The chemical problem at this site was a surface where hydrophobic and charged side chains lie close together. Exposed leucines and aromatic rings sit among glutamates, arginines and lysines, so a binder had to cover greasy patches while accommodating polar groups that are costly to strip of water. The target was a DNA-binding helix-turn-helix protein, or possibly one domain of it, and the binder was an antibody Fv.

Target sequence: MNRFRVRSGALEKIMQERFLSVLELSKISGLSRPSLYSIINEKVSYVRVANCKKLADALEVSVEDIFFIENDDR

Starting design: VH: EVQLVESGGGLIQPGGSLRLSCAASGFTLSSYGMSWVRQAPGKGLEWVSVIYARGIIFYADSVKGRFTISRDNSKNTLYLQMNSLRAEDTAVYYCARLSMPYGMDVWGQGTTVTVSS VL: DIQLTQSPSFLSASVGDRVTITCRASQGSGKIFAWYQQKPGKAPKLLIYAASSLQSGVPSRFSGSGSGTEFTLTISSLQPEDFATYYCLHYWDVPTFGLGTKVEIK

Structure prediction before any mutation:
Amino acid sequence: MNRFRVRSGALEKIMQERFLSVLELSKISGLSRPSLYSIINEKVSYVRVANCKKLADALEVSVEDIFFIENDDR
Amino acid sequence: EVQLVESGGGLIQPGGSLRLSCAASGFTLSSYGMSWVRQAPGKGLEWVSVIYARGIIFYADSVKGRFTISRDNSKNTLYLQMNSLRAEDTAVYYCARLSMPYGMDVWGQGTTVTVSS
Amino acid sequence: DIQLTQSPSFLSASVGDRVTITCRASQGSGKIFAWYQQKPGKAPKLLIYAASSLQSGVPSRFSGSGSGTEFTLTISSLQPEDFATYYCLHYWDVPTFGLGTKVEIK
Repeated sequence: MNRFRVRSGALEKIMQERFLSVLELSKISGLSRPSLYSIINEKVSYVRVANCKKLADALEVSVEDIFFIENDDR
Repeated sequence: EVQLVESGGGLIQPGGSLRLSCAASGFTLSSYGMSWVRQAPGKGLEWVSVIYARGIIFYADSVKGRFTISRDNSKNTLYLQMNSLRAEDTAVYYCARLSMPYGMDVWGQGTTVTVSS
Repeated sequence: DIQLTQSPSFLSASVGDRVTITCRASQGSGKIFAWYQQKPGKAPKLLIYAASSLQSGVPSRFSGSGSGTEFTLTISSLQPEDFATYYCLHYWDVPTFGLGTKVEIK
């Protein structure tokens, strides 16, 4: 089962490099501010692939820059 | 030299309108977030509104629907249109430059708005 | 929205004392926190940004620390010119100020 987990600190680093607030990222990604905080603070173990894609697209990076697949192929 | 200068404050009756201006010099206003912050007499700082460099706007709940933040990039000037003013809007209004690494790092000297019958 | 609880609301200290002011956030926000000094009739002045970075021109007796939900401003040796009100700011989301700490020198 492929499950996406946030790389610790990766999202925060990208946001700081791009000078993005949580408010701005919420607007451009379409994710709610509570959802973003859950990801940033690692309050959730896994993130749905659709939301991973929304974040990656909003930041113009690959999903793998922010997330990794847990229980991925060997 | 980086500078912000507010203007447009004054005495107004409840229900009235005022437009505050904030002239920026020494930097390009549209390259930064810009914020309005107010301070009622003897009280603390209260954030009012922000416009981010990307044009995304937010308001405090206490002013939403009554106040409008805007900017004119050709004049390098930030505005706050304040409608339906109430006594609790009485404050010194500051404009501040908002930078994600540095916070609100440049402030004007403030302009006073007094809402009184 | 993130709520900030700043403490104490007021403190009185002697010149040379170490002073600590605390700001607690209702939920974690990384290190996107700032501290401001305001004297009567003046605009606030940025002291500390990004929780612990000292703004240019600010004396080194000021320092900031913390991450997540608890942040502190420390003045290592209070000087007469440090009479002021101090505010914390969270600015990675809706900008939110603490209620302030008024520092008086005995």

All structures and outcomes here reflect how a computer model saw the interface, and none was measured in a lab. H: and L: mark the antibody's heavy and light chains, target residues have no prefix, and numbering is sequential along each chain. Each variant was made from the best design so far, called the parent sequence.

## Variant 1: H:F58G

H:F58G removed a CDR-H2 ring that rested against target L23. The predicted effect was much stronger binding, and the replacement was carried forward.

The glycine only grazed L23, but H:I56 now reached that leucine, L:D93 hydrogen-bonded to its backbone, and L:Q27 met Y37. L:W92 lost contact with S21. The ring may have been keeping the two proteins from settling together.

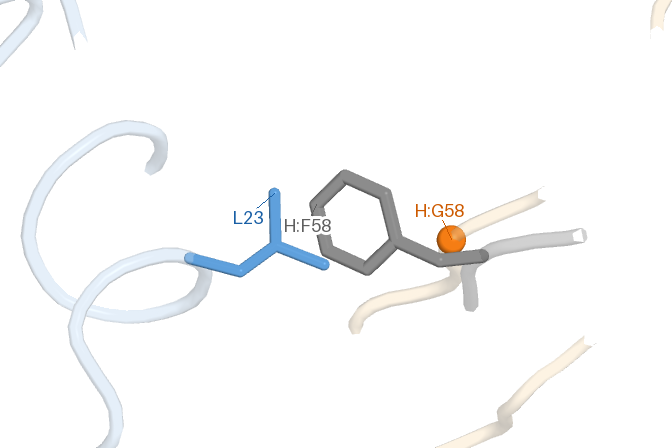
H:F58G beside target L23, with the old side chain in gray, the new residue in orange and the target in blue. Only one of the repeated predictions is pictured each time, with dashes for its possible hydrogen bonds; a bond that most other predictions lack is treated as absent in the text.

## Variant 2: L:Q27W/L:W92V

L:Q27 in CDR-L1 lay against Y37. L:W92 in CDR-L3 touched E12, M15, V22 and I40, and hydrogen-bonded to the backbones of L20 and V22. The model's output for L:Q27W/L:W92V was impaired binding, so the pair was dropped.

L:W27 still touched Y37, and the L:G30 backbone gained a hydrogen bond to E12, but L:V92 kept only the main-chain bond to V22. Valine was probably too small to cover the indole's patch, though the two replacements were not separated.

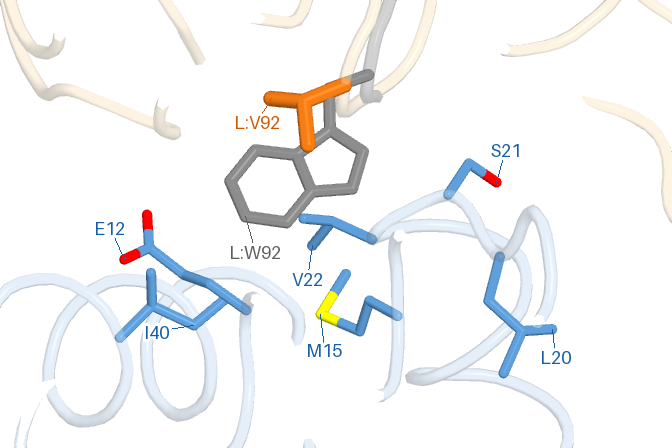
L:W92V with target E12, M15, L20, V22 and I40.

## Variant 3: H:G58D/L:D93S

H:G58 hardly reached L23. L:D93 in CDR-L3 touched V22 and Y37, formed a salt bridge with R33, and hydrogen-bonded to Y37 and the L23 backbone. Versus the parent sequence, H:G58D/L:D93S was predicted to bind far worse and was discarded.

Serine kept the packing but none of those polar bonds, and H:I56 lost L23. Meanwhile H:D58 touched L23 and paired with R33, L:H90 hydrogen-bonded to Y37, and L:W92 regained S21. A salt bridge from another position apparently could not replace the original network, although restoring bulk at H:58 may also have hurt.

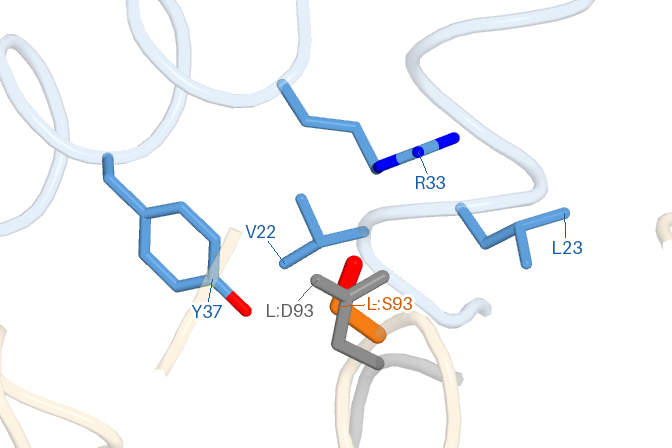
L:D93S with target V22, L23, R33 and Y37.

## Variant 4: L:Q27R/L:G28N

In CDR-L1, L:Q27 touched Y37, while L:G28 only brushed Y37 and N41. The computed effect of L:Q27R/L:G28N was neither stronger nor weaker binding, and the parent sequence stayed.

Arginine kept the Y37 contact and asparagine hydrogen-bonded to E12 and N41, while L:I2 lost Y37. The new bonds may have done little more than replace bonds to water.

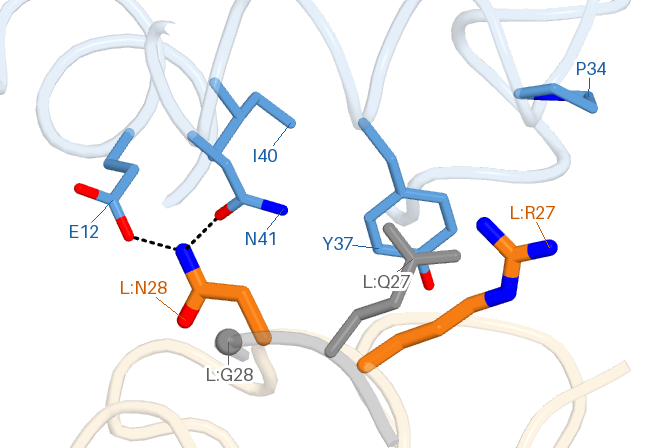
L:Q27R/L:G28N with target E12, P34, Y37, I40 and N41.

## Variant 5: H:R54I

H:R54 in CDR-H2 formed a salt bridge with E24, lay against L20 and hydrogen-bonded to the R18 backbone. For H:R54I the model indicated impaired binding, so arginine was retained.

Isoleucine merely touched E24. Being short and uncharged, it could make neither polar interaction, which probably explained the loss.

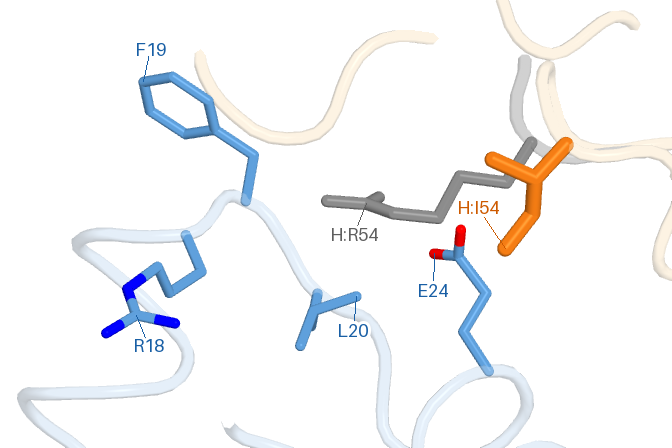
H:R54I with target R18, F19, L20 and E24.

## Variant 6: H:I56H

H:I56, also in CDR-H2, sat against L23, E24 and K27. Compared with the parent sequence, H:I56H was predicted to bind worse and was not kept.

Histidine held on to E24 and K27 but lost L23. A flat, polar ring seemed a poorer partner for that leucine than a branched hydrocarbon.

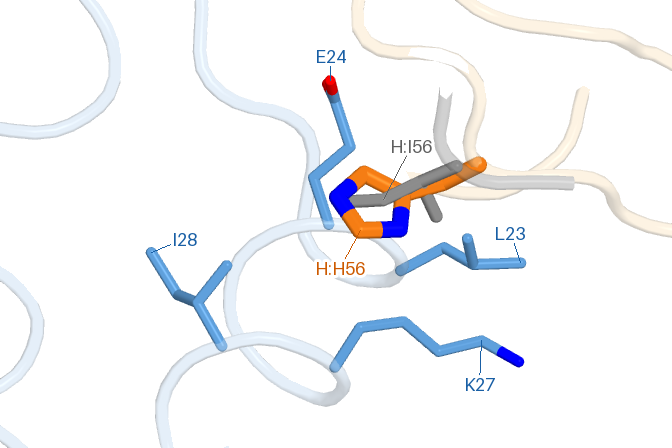
H:I56H with target L23, E24, K27 and I28.

## Variant 7: H:I56Y/L:D93V

This pair replaced the isoleucine lying on L23, E24 and K27 and the aspartate bonded to R33, Y37 and the L23 backbone. The predicted effect of H:I56Y/L:D93V was much weaker binding, and it was set aside.

The model could not place the antibody reliably, so no new contacts could be read. Valine cannot make the carboxylate's bonds and tyrosine may have been too bulky, so either could have contributed.

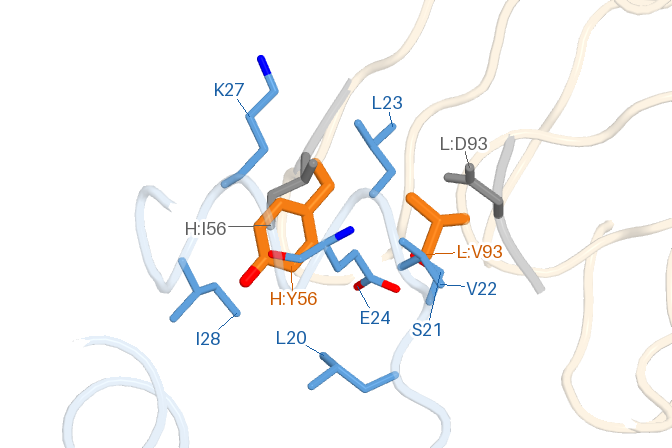
H:I56Y/L:D93V laid onto the parent sequence's pose, with target L20 through E24, K27 and I28.

## Variant 8: L:I32A

L:I32 in CDR-L1 had no consistent contact with the target. The modelled result for L:I32A was essentially unaltered binding, and isoleucine stayed.

Alanine made no lasting contact either. L:W92 lost its hydrogen bond to the L20 backbone, which suggested that this bond alone was worth little.

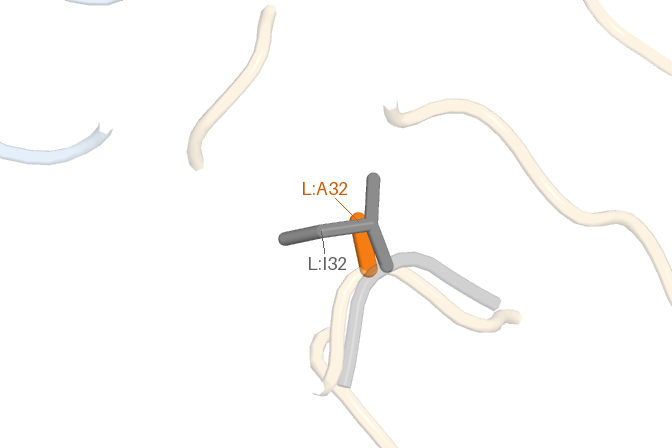
L:I32A, with no target residue near enough to draw.

## Variant 9: L:Q27Y

L:Q27Y put an aromatic ring in place of the glutamine touching Y37. It was predicted to bind about as well as the parent sequence and was not adopted.

The tyrosine left Y37 and only skimmed N41, so the contact between L:27 and Y37 appeared dispensable.

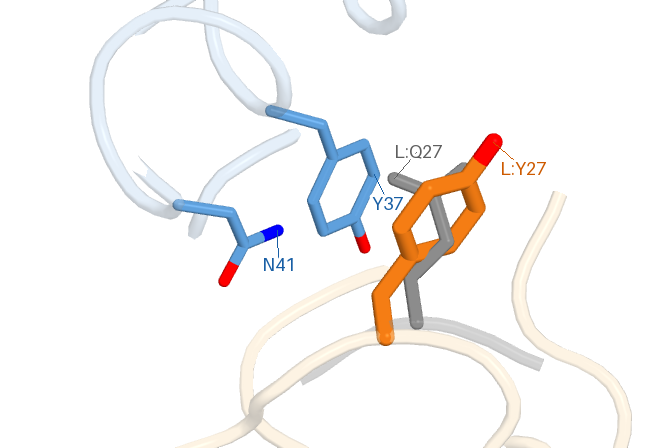
L:Q27Y with target Y37 and N41.

## Variant 10: L:D93L

L:D93L changed only the aspartate that touched V22 and bonded to R33, Y37 and the L23 backbone. The expected effect was far weaker binding, so aspartate remained.

No trustworthy binding arrangement emerged. Leucine branches like aspartate but can neither pair with arginine nor accept hydrogen bonds through its side chain, which pointed to the carboxylate as the important feature.

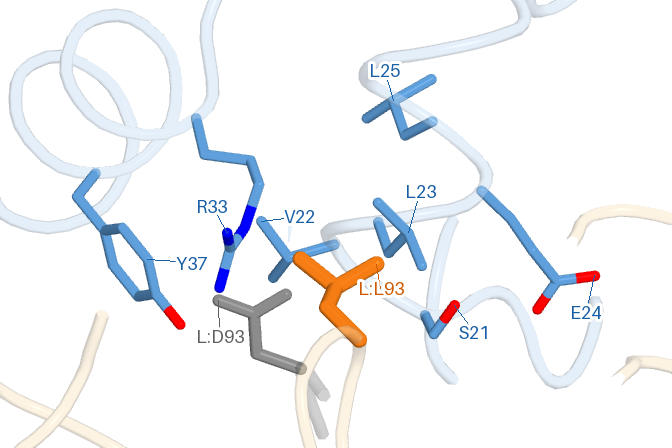
L:D93L laid onto the parent sequence's pose, with target residues including V22, L23, R33 and Y37.

## Variant 11: L:W92H

L:W92H put a smaller ring in place of the indole that spanned E12, M15, V22 and I40 and bonded to the L20 backbone. The model returned impaired binding, and tryptophan was kept.

Histidine retained only M15 and the main-chain bond to V22. As with valine, that bond survived while most of the packing went, suggesting that tryptophan's broad surface was what counted.

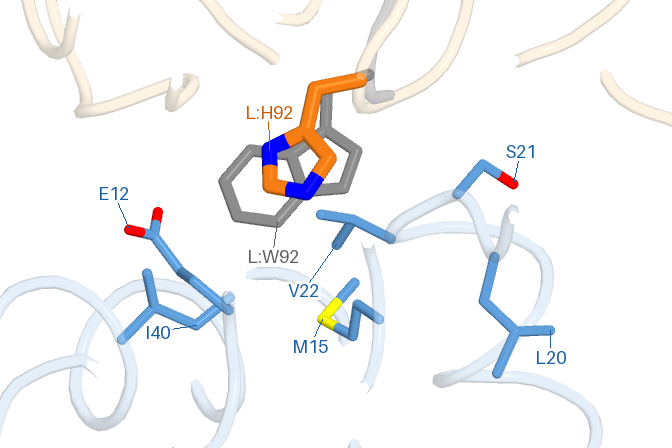
L:W92H with target E12, M15, L20, V22 and I40.

## Variant 12: H:P101I/L:D93F

H:P101 in CDR-H3 rested on F19, and L:D93 held its network with L23, R33 and Y37. Against the parent sequence, H:P101I/L:D93F was predicted to bind far worse and was dropped.

The complex was too uncertain to assign contacts. Losing the carboxylate could have been enough, given L:D93L, so little could be concluded about the proline.

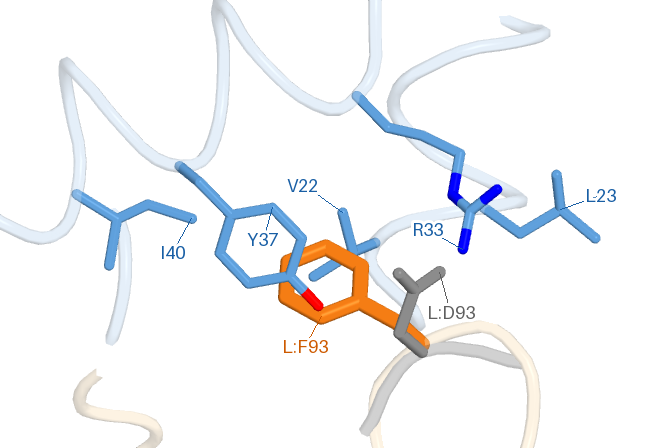
L:D93F laid onto the parent sequence's pose, with target V22, L23, R33, Y37 and I40.

## Variant 13: H:M100S

H:M100 in CDR-H3 lay against F19 and S21. The modelled effect of H:M100S was weaker binding, so methionine stayed.

Serine still touched F19 but no longer reached S21. A long, flexible, nonpolar side chain probably covered this target loop better than a small hydroxyl could.

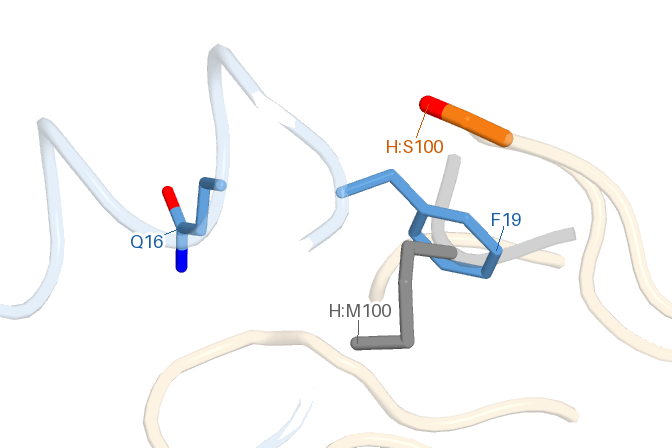
H:M100S with target Q16 and F19, the old binder laid onto the new pose.

## Variant 14: L:G30Y/L:I32N

Neither L:G30 nor L:I32 in CDR-L1 touched the target consistently. The model's output for L:G30Y/L:I32N was improved binding, and this became the parent sequence.

L:N32 hydrogen-bonded to Q16, while L:Y30 found no stable partner. Two amides can pair well, and alanine at L:32 had brought no gain, so the new bond was a plausible cause. Neither replacement was tried alone, however, and tyrosine might have helped by restricting the loop.

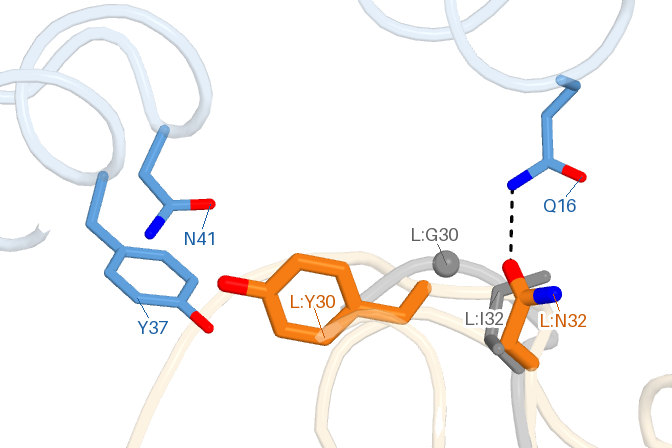
L:G30Y/L:I32N with target Q16, Y37 and N41.

## Variant 15: H:I56R/L:G28I

H:I56 now touched I28 as well as L23, E24 and K27, while L:G28 just brushed N41. Versus the new parent sequence, H:I56R/L:G28I was predicted to bind far worse and was rejected.

With no dependable pose, contacts could not explain the result. Arginine may have fitted badly beside K27 and the nonpolar residues, or isoleucine may have strained a loop position suited to glycine.

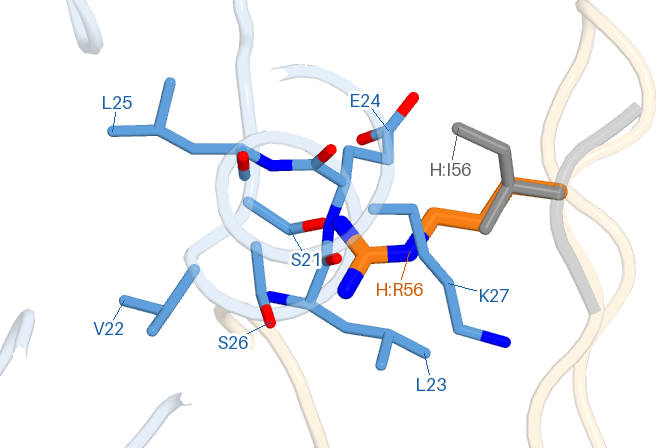
H:I56R laid onto the parent sequence's pose, with target S21 through K27.

## Variant 16: L:D93M

L:D93M put a flexible, neutral side chain in place of the aspartate bonded to R33, Y37 and the L23 backbone. The expected effect was much weaker binding, and the parent sequence stood.

The model again settled on no clear arrangement. Methionine fared as leucine had, which suggested that the trouble was missing polar chemistry more than shape.

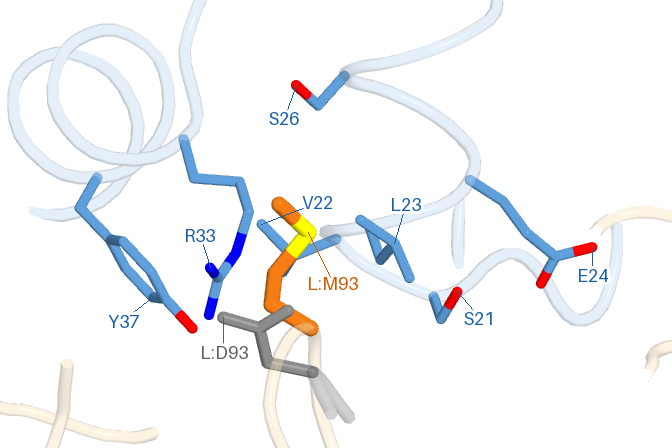
L:D93M laid onto the parent sequence's pose, with target residues including V22, L23, R33 and Y37.

## What the target wants from a binder

The best design was variant 14, carrying H:F58G/L:G30Y/L:I32N. It was predicted to bind far better than the starting design, with moderate confidence in the modelled interface.

Final design: VH: EVQLVESGGGLIQPGGSLRLSCAASGFTLSSYGMSWVRQAPGKGLEWVSVIYARGIIGYADSVKGRFTISRDNSKNTLYLQMNSLRAEDTAVYYCARLSMPYGMDVWGQGTTVTVSS VL: DIQLTQSPSFLSASVGDRVTITCRASQGSYKNFAWYQQKPGKAPKLLIYAASSLQSGVPSRFSGSGSGTEFTLTISSLQPEDFATYYCLHYWDVPTFGLGTKVEIK

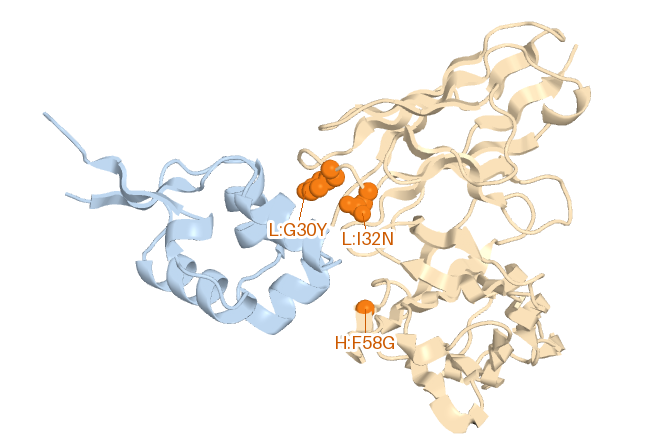
The whole final complex, with the target in pale blue, the binder in pale orange and side chains that differ from the start as orange spheres.

The predictions most strongly favored aspartate at L:93, where one carboxylate engaged R33, Y37 and the L23 backbone. Every variant lacking it fared far worse, including both single replacements. They also favored a broad tryptophan at L:92 over M15, V22 and I40, arginine at H:54 for E24 and the R18 backbone, isoleucine at H:56 against L23, and methionine at H:100 along F19 and S21.

Around that core, they favored glycine over phenylalanine at H:58, and L:Y30 together with L:N32, whose amide reached Q16. Changes at L:27 and extra hydrogen bonds from L:28 brought no predicted gain. The predictions argued against neutralizing L:93 or H:54, shrinking L:92 or H:100, putting a polar ring at H:56, and crowding L23 with a large side chain at H:58.